The target was a TNase-like domain-containing protein, and the binder was a minibinder of 69 residues.

Target sequence: MALYHYKCEIVKCVDGDTVDCIPSLGFGVHLHGNNNRGLRVRLSGIDTPESRTRDLTEKKYGLLAKEFVIDFFDGAESVILHTKEKGKYGRYLGDFKVKNRWLVAELLKARLGVPYHGQSKKETQRLHLLNRKVL

Starting binder sequence: QYIVVLARPGETAQEAYRVGRREGSERLIPVPKDERGRYRLRDNASRIPPEGLAALKEFFEHHRIDLVV

Predicted starting complex, target first:
């Protein structure tokens, strides 16, 4: 297993860009986190619409992204978490691989998220609105 | 913040540890399960294998967590 790549079990797809998982470090060592929630991982380099908002239009597209993530893991025999260094906001950052597919790349190809590297909400919202035109 | 769990094939977990702090350093402290059977993962073994400890140290160092074992 390559460094910072871990087999994991998916506990919950929290949102289109946030996943709870239990990584295996090997040798019987698993990181279950508090209350067996696992580690909460924010997908690196992507922003998806919010699925738990009173803005019903945004919620529609947030739920599409969340369902895509659920489907991405559905029936998976093996899930690999790739972790990055902890970000400024105290969150785990990473990506998930099933077979030869990476979740962040698949979400971007499906237009269910936008590239995100800390730019303004105005710029990310513009990109989200462009995606909505082709969904 | 982390709970380290040792599991055998076919079982959910056999040992759980939490990261605790003492004098600015983090240590592994055994975590018993509560009355509902949650987070009490310990069964028959209390030690993390040396290779597992190394994997933990590497993971925590990558995420800038100081671990004293």
């Amino acid at each position: 297993m390559a460094l910072y790549h871990y087999k994991c079990e998916i506990v919950k797809c929290v949102d289109g860009d946030t996943v709870d998982c239990i990584p295996s470090l090997g040798f019987g060592v698993h990181l279950h986190g508090n209350n067996n929630r696992g580690l909460r991982v924010r997908l690196s380099g992507i922003d998806t619409p919010e699925s738990r908002t009173r803005d019903l239009t945004e919620k529609k597209y947030g739920l599409l992204a969340k369902e895509f993530v659920i489907d991405f893991f559905d029936g998976a025999e093996s899930v690999i978490l790739h972790t990055k260094e902890k970000g400024k906001y105290g969150r785990y950052l990473g990506d998930f691989k099933v077979k030869n597919r990476w979740l962040v790349a698949e979400l971007l190809k499906a237009r269910l998220g936008v590239p995100y590297h800390g730019q303004s909400k105005k710029e990310t919202q513009r990109l989200h609105l462009l995606n909505r035109k082709v969904l | 913040q982390y709970i380290v769990v040792l599991a055998r094939p076919g079982e959910t977990a056999q040992e759980a540890y939490r990261v605790g702090r003492r004098e600015g350093s983090e240590r592994l402290i055994p975590v018993p399960k509560d009355e509902r059977g949650r987070y009490r993962l310990r069964d028959n073994a209390s030690r993390i294998p040396p290779e597992g400890l190394a994997a933990l140290k590497e993971f925590f160092e990558h995420h800038r967590i100081d671990l004293v074992v």

The site lay along an exposed strand of the target, around Val29 to His32, and a neighboring hydrophobic patch formed by Leu25, Leu31, Leu39 and Tyr92. The starting binder paired its first strand with the target's strand, backbone to backbone, and laid its second helix across the patch. All the structures and binding outcomes here came from computation, and none was measured.

## Mutant 1: V4L

V4L was predicted to impair binding relative to the starting design. The binder's Val4, in the pairing strand, had only grazed the target's Val29, His30 and Leu31, and with leucine there the binder could not be placed reliably. The longer side chain may have fitted poorly beside the paired strands.

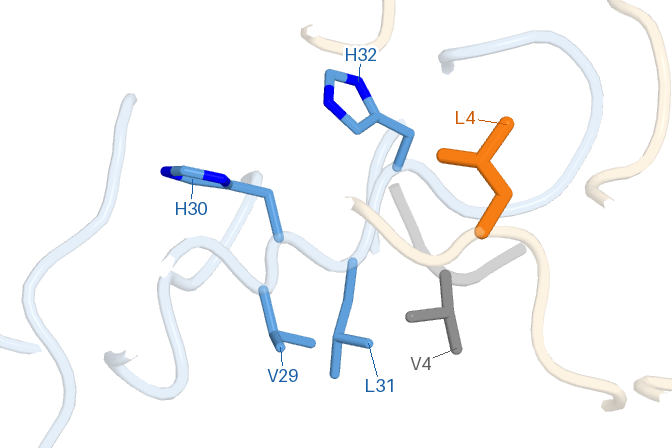
V4L near the target's Val29 to His32, with the old side chain gray, the new one orange and target residues blue. Throughout, dashed lines are the polar contacts of just the one model drawn; some don't hold up in repeat predictions, and the text doesn't count them.

## Mutant 2: Y2N+L56R

With Y2N+L56R, predicted affinity decreased. The binder's Tyr2 had rested against the target's Leu39 and Tyr92, hydrogen bonding to the latter, while its Leu56 met the target's Leu25 and Val29. No dependable complex emerged. Both substitutions put polar groups against greasy surfaces, so either could have been responsible.

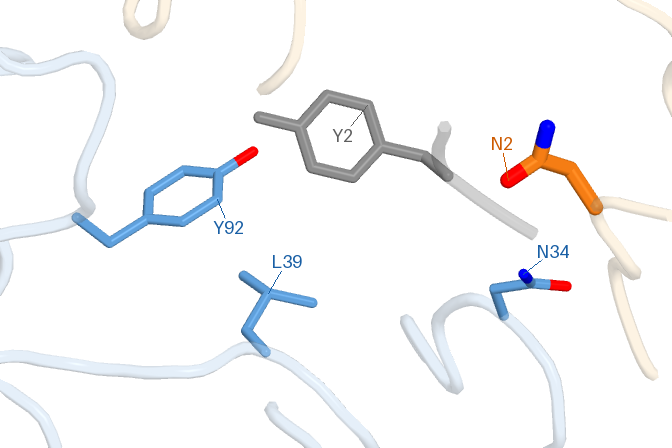
Y2N, overlaid on the earlier pose, with the target's Asn34, Leu39 and Tyr92.

## Mutant 3: I3N+E51M

I3N+E51M ranked lower. The binder's Ile3 had paired its backbone with the target's His32 and touched Gly33, and Glu51, in the binder's second helix, had leaned on the target's Phe27. The mutant's position was uncertain. Asparagine favors strands less than isoleucine does, which may have loosened the pairing, though the methionine could also have mattered.

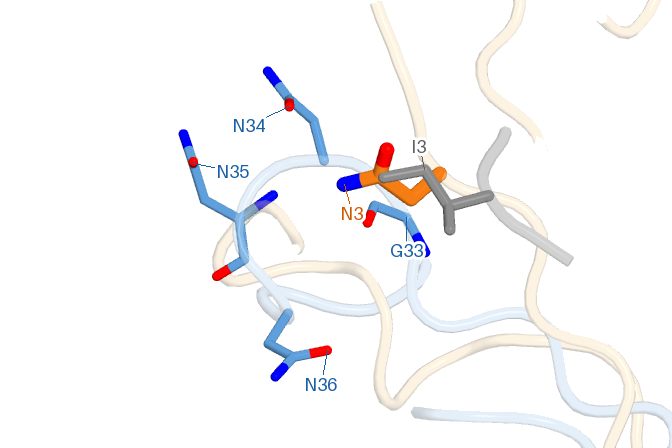
I3N, overlaid on the earlier pose, beside the target's Gly33 to Asn36.

## Mutant 4: L6F+E51D+F59Y

L6F+E51D+F59Y was less likely to bind, by the model. The binder's Leu6 had touched the target's Val29, and Glu51 its Phe27. The binder's Phe59 had sat among the target's Tyr6, Leu25, Leu31, Leu39 and Tyr92. An added hydroxyl might have crowded that pocket, but without a trustworthy structure the substitutions could not be judged separately.

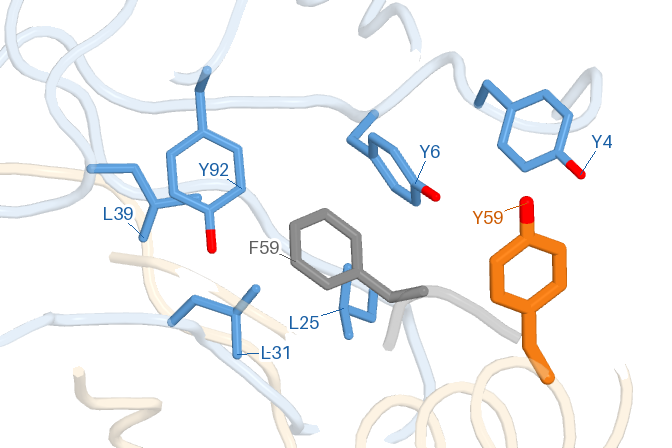
F59Y, overlaid on the earlier pose, among the target's Tyr6, Leu25, Leu31, Leu39 and Tyr92.

## Mutant 5: I3L+A55K+F59L

For I3L+A55K+F59L, predicted binding was reduced, and the docking was unreliable. Besides altering the pairing strand and removing the ring at position 59, this mutant replaced the binder's Ala55, which had nestled against the target's Leu25. A long, charged lysine may have suited that close hydrophobic contact poorly.

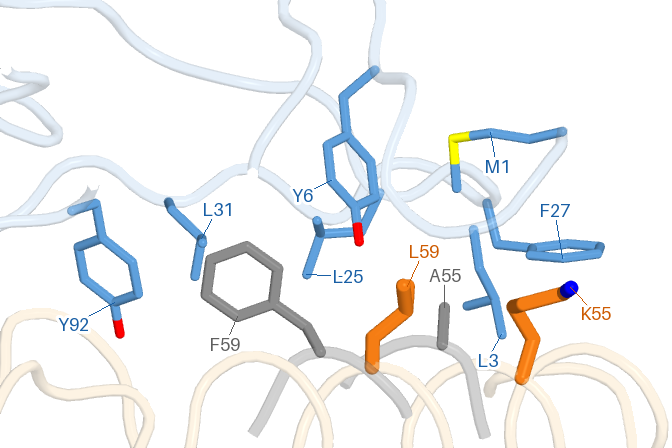
F59L and A55K near the target's Tyr6, Leu25, Phe27, Leu31 and Tyr92.

## Mutant 6: Y2F+E58K+F59L

Y2F+E58K+F59L also ranked lower, with no well-defined complex. Phenylalanine at binder position 2 lacked the hydroxyl that could hydrogen bond to the target's Tyr92. Lysine reversed the charge of the binder's Glu58, which had only brushed the target's Leu3 and Tyr4. F59L again had company, so its own effect stayed unknown.

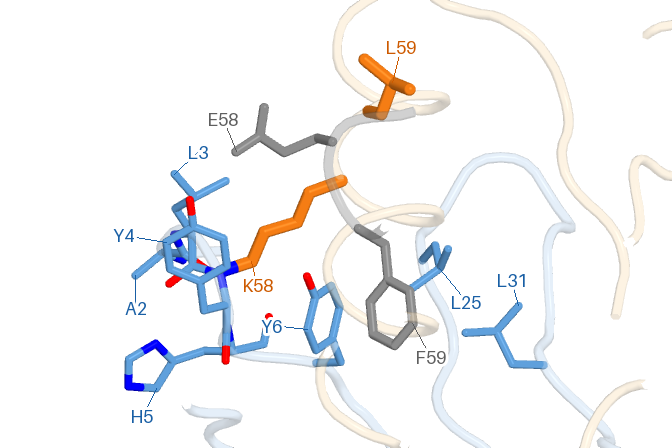
F59L and E58K, overlaid on the earlier pose, near the target's Leu3, Tyr4, Tyr6 and Leu25.

## Mutant 7: V5Y+T12H+H63R

Predicted affinity decreased with V5Y+T12H+H63R. The binder's Val5 had paired with the target's His30 and touched His32, its His63 had lain against the target's Tyr92, and its Thr12 had no lasting contact. The mutant found no clear placement, perhaps because of the bulkier side chains at positions 5 and 63. The starting design remained the running best.

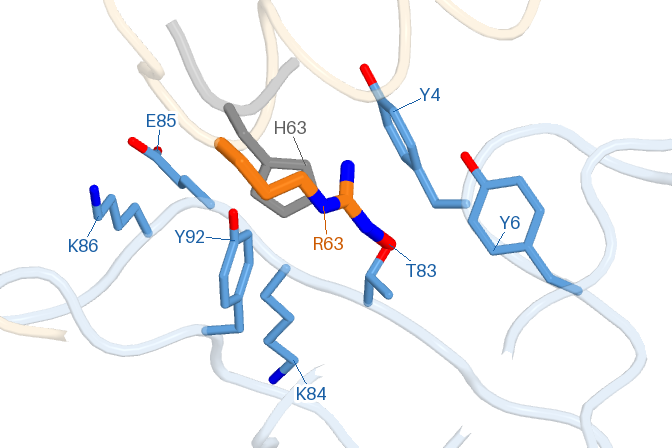
H63R near the target's Thr83 to Lys86 and Tyr92.

## Mutant 8: Y39F+F59Q

Y39F+F59Q was predicted to improve binding greatly and became the running best. Binder position 39, in the third strand, made no sustained target contact before or after. Gln59 kept the contact with the target's Tyr6 but gave up the rest of the phenylalanine's hydrophobic packing, and the binder's His62 left the target's Lys84.

Elsewhere, the binder's Tyr2 reached the target's Leu31, and Ala13, in the first helix, gained a backbone hydrogen bond to the target's Glu9 and a contact with Ile22. The binder may have settled differently over a broader surface, but neither substitution could be credited alone.

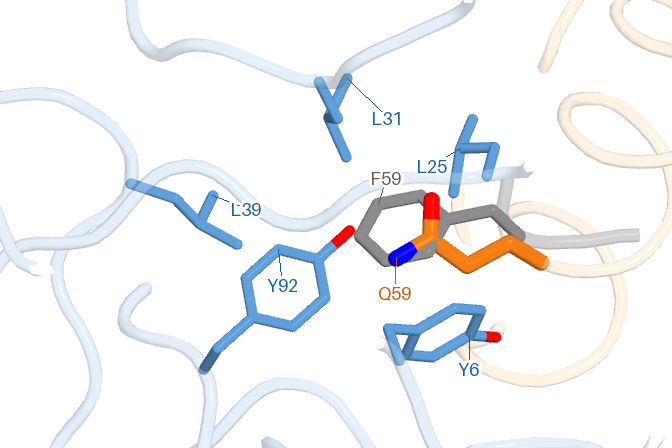
F59Q among the target's Tyr6, Leu25, Leu31, Leu39 and Tyr92.

## Mutant 9: A13W

With A13W, predicted affinity decreased sharply. The binder's Ala13 had been tucked against the target's Ile22 and His30, its backbone bonded to Glu9. The tryptophan mutant had no convincing bound structure, suggesting that the helix approached too closely here to admit a large ring.

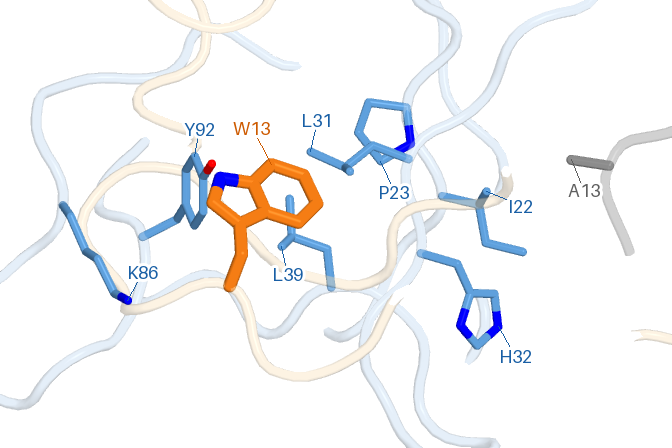
A13W, overlaid on the earlier pose, with the target's Ile22, Pro23, Leu31 and His32.

## Mutant 10: A13K+Q14L+A55Q

A13K+Q14L+A55Q was far less likely to bind, by the model, and could not be positioned with confidence. Longer side chains replaced the binder's alanines facing the target's Ile22 and Leu25. The binder's Gln14 had touched Ile22 and bonded to the target's Glu9 through both backbone and side chain, and leucine could not supply the side-chain bond. Crowding and lost polar contact were both plausible causes.

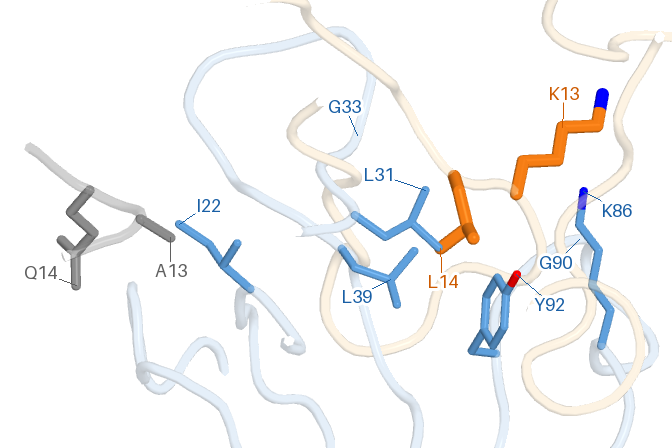
Q14L and A13K, overlaid on the earlier pose, with the target's Ile22, Leu31 and Gly33.

## Mutant 11: L6P+I65F

L6P+I65F ranked much lower, and its binding geometry was unresolved. The binder's Leu6 had only skimmed the target's Gly28 and Val29, but proline lacks a backbone amide hydrogen and may have distorted the pairing strand. Phenylalanine also added bulk where Ile65, in a binder loop, had met the target's Tyr92.

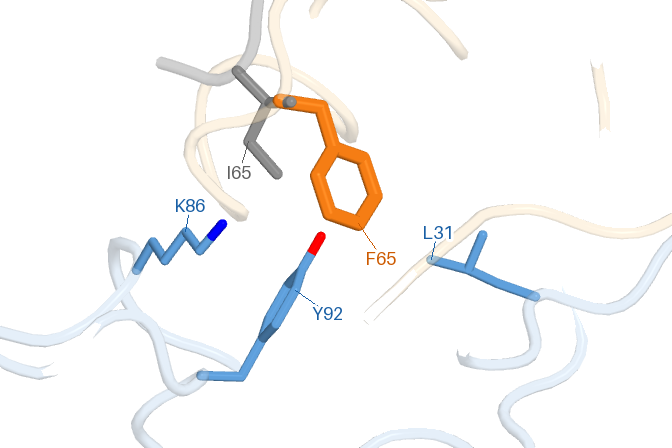
I65F, overlaid on the earlier pose, near the target's Leu31, Lys86 and Tyr92.

## Mutant 12: I65L

I65L improved predicted binding and was carried forward. Where isoleucine had touched the target's Tyr92, leucine lay against Lys86, whose long hydrocarbon stem may have suited the different branching. The binder's His62 regained the target's Lys84 but lost a hydrogen bond to Tyr4, while the binder's Phe60 and His63 parted from the target's Leu31 and Thr83, respectively.

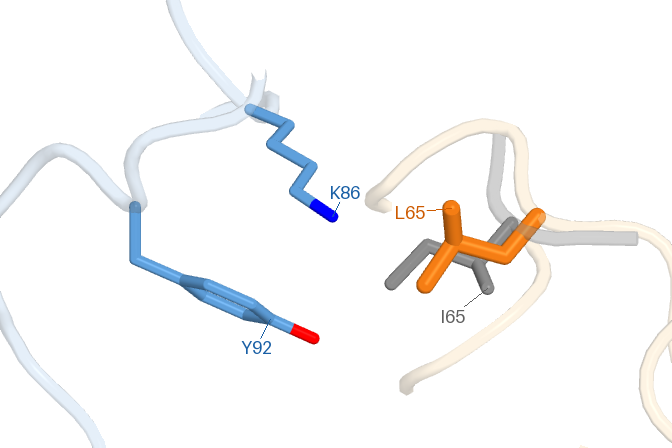
I65L beside the target's Lys86 and Tyr92.

## Mutant 13: Y2L+L6F+E51H

Y2L+L6F+E51H was predicted to impair binding severely, and no reliable complex formed. The binder's Tyr2 had spanned the target's Leu31, Leu39 and Tyr92, a surface that leucine would probably cover less well. The substitutions at Leu6, near the target's Val29, and Glu51, against its Phe27, could also have contributed.

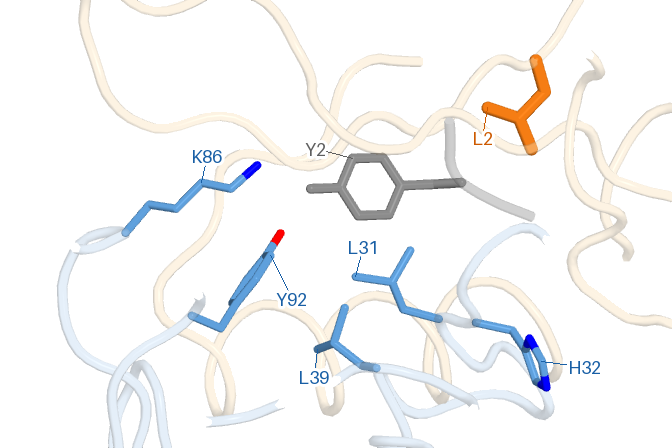
Y2L, overlaid on the earlier pose, near the target's Leu31, Leu39 and Tyr92.

## Mutant 14: P30R+P32T+Q59F

Predicted affinity increased with P30R+P32T+Q59F, making it the running best. The binder's Gln59 had by then been hydrogen bonding to the target's Tyr92, and the restored phenylalanine traded that bond for packing against Tyr6, Leu25, Leu31, Leu39 and Tyr92. The binder's Leu6, Phe60 and His63 regained contacts, while its Tyr17 lost hydrogen bonds to the target's Asn35 and Asn36, and its Ile48 left Val29.

Binder positions 30 and 32 stayed off the interface, though removing prolines may have helped the second strand. The refilled pocket was an appealing explanation, but an unproven one, since glutamine had itself arrived with a large predicted gain.

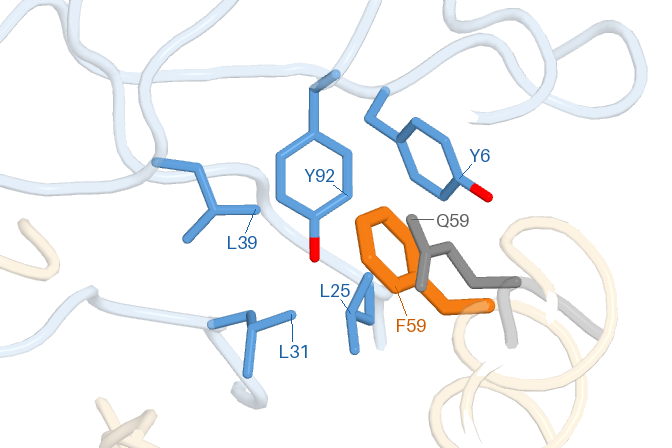
Q59F among the target's Tyr6, Leu25, Leu31, Leu39 and Tyr92.

## Mutant 15: P49F+F60Y

For P49F+F60Y, predicted binding was greatly reduced. At binder loop position 49, proline's contact with the target's Val29 gave way to phenylalanine's with Phe27. The binder's Tyr60 scarcely reached the target's Leu31, and its Phe59 lost Leu39, although Tyr17 gained a hydrogen bond to Asn36. The hydrophobic face appeared to fit less snugly.

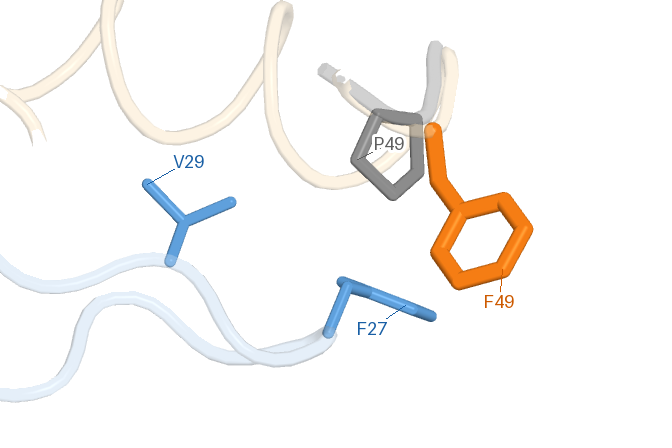
P49F near the target's Phe27 and Val29.

## Mutant 16: P49W+F60V

P49W+F60V ranked far lower. Neither new side chain held a target contact, so the packing of the binder's Pro49 against Val29 and Phe60 against Leu31 was lost. New hydrogen bonds from the binder's Gln14 and Tyr17 to the target's Ile10 backbone and Asn36 apparently did not compensate.

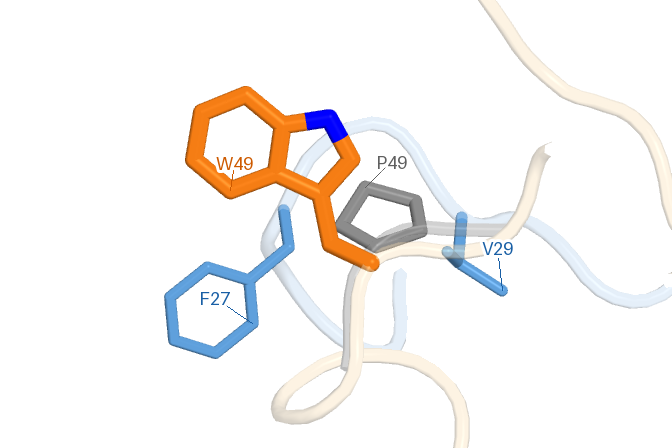
P49W with the target's Phe27 and Val29.

## Mutant 17: T32P+F39Y+L65I

T32P+F39Y+L65I, which restored three starting residues, was much less likely to bind, by the model. The binder's Ile65 only grazed the target's Tyr92 in place of leucine's contact with Lys86, and its Gln14 lost a hydrogen bond to Glu9. This agreed with the earlier preference for leucine. Binder positions 32 and 39 remained off the interface, so any effect of theirs was presumably indirect.

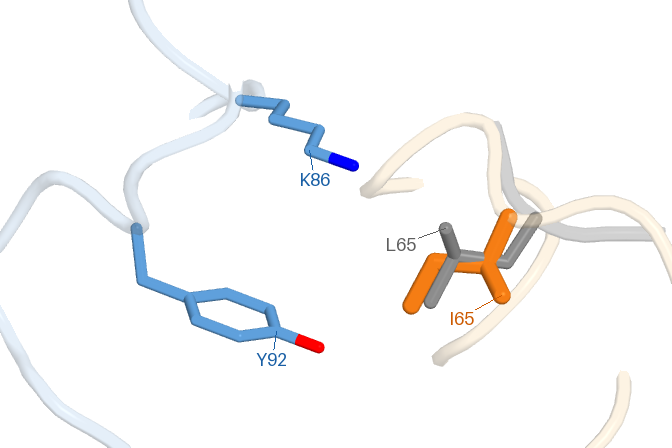
L65I beside the target's Lys86 and Tyr92.

## Mutant 18: L6N+Q14N

Predicted affinity decreased with L6N+Q14N. The binder's Asn6 merely brushed the target's Val29, and Pro49 lost that contact too. Its Asn14 kept the backbone bond to the target's Glu9 but lost the side-chain bond and the contact with Ile22, probably because asparagine is one carbon shorter than glutamine.

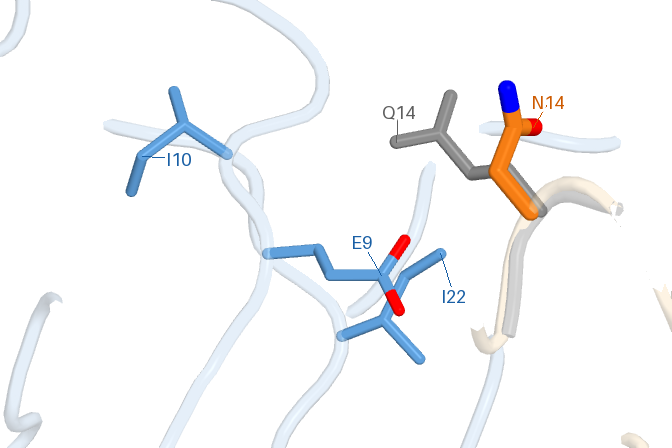
Q14N near the target's Glu9, Ile10 and Ile22.

## Mutant 19: Q1D

With Q1D, predicted binding was essentially unchanged, and the substitution was not kept. Both residues at the binder's tip made only glancing contact with the target's Gly33 and Asn34, so the added charge likely had little to act on.

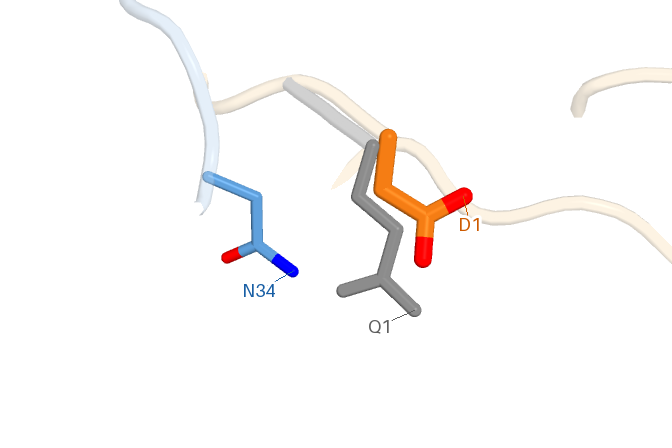
Q1D beside the target's Asn34.

## What the target wanted

The best design was mutant 14, which ranked far above the start and had a confidently predicted interface. It carried P30R+P32T+Y39F+I65L, with position 59 back to phenylalanine.

Final binder sequence: QYIVVLARPGETAQEAYRVGRREGSERLIRVTKDERGRFRLRDNASRIPPEGLAALKEFFEHHRLDLVV

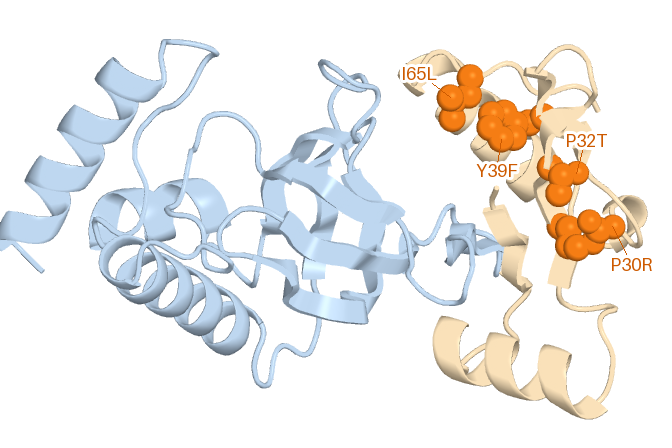
The final complex, with the target pale blue, the binder pale orange and side chains that differ from the start as orange spheres.

The predictions favored a binder whose Ile3, Val5 and Ala7 paired their backbones with the target's His32, His30 and Gly28. Alongside, the binder's Tyr2, Phe59 and Phe60 covered the target's hydrophobic patch, although glutamine was also workable at position 59. The binder's Leu6 and Pro49 met Val29, and its Ala55 and Leu56 met Leu25.

At one edge, the model preferred a small residue at binder position 13 and a glutamine at 14, long enough to reach the target's Glu9 and Ile22. At the other, it preferred leucine over isoleucine at 65, against the target's Lys86, next to a salt bridge from the binder's Arg64 to Glu85. Off the interface, it favored designs carrying Arg30, Thr32 and Phe39, whose separate contributions remained unknown.

The clearest things to avoid were tryptophan at binder position 13 and leucine at 4. On less direct evidence, from combined substitutions, the predictions also disfavored proline or asparagine in the pairing strand, replacing Tyr2 or Phe60, large rings at 49 and long polar side chains at 55 or 56.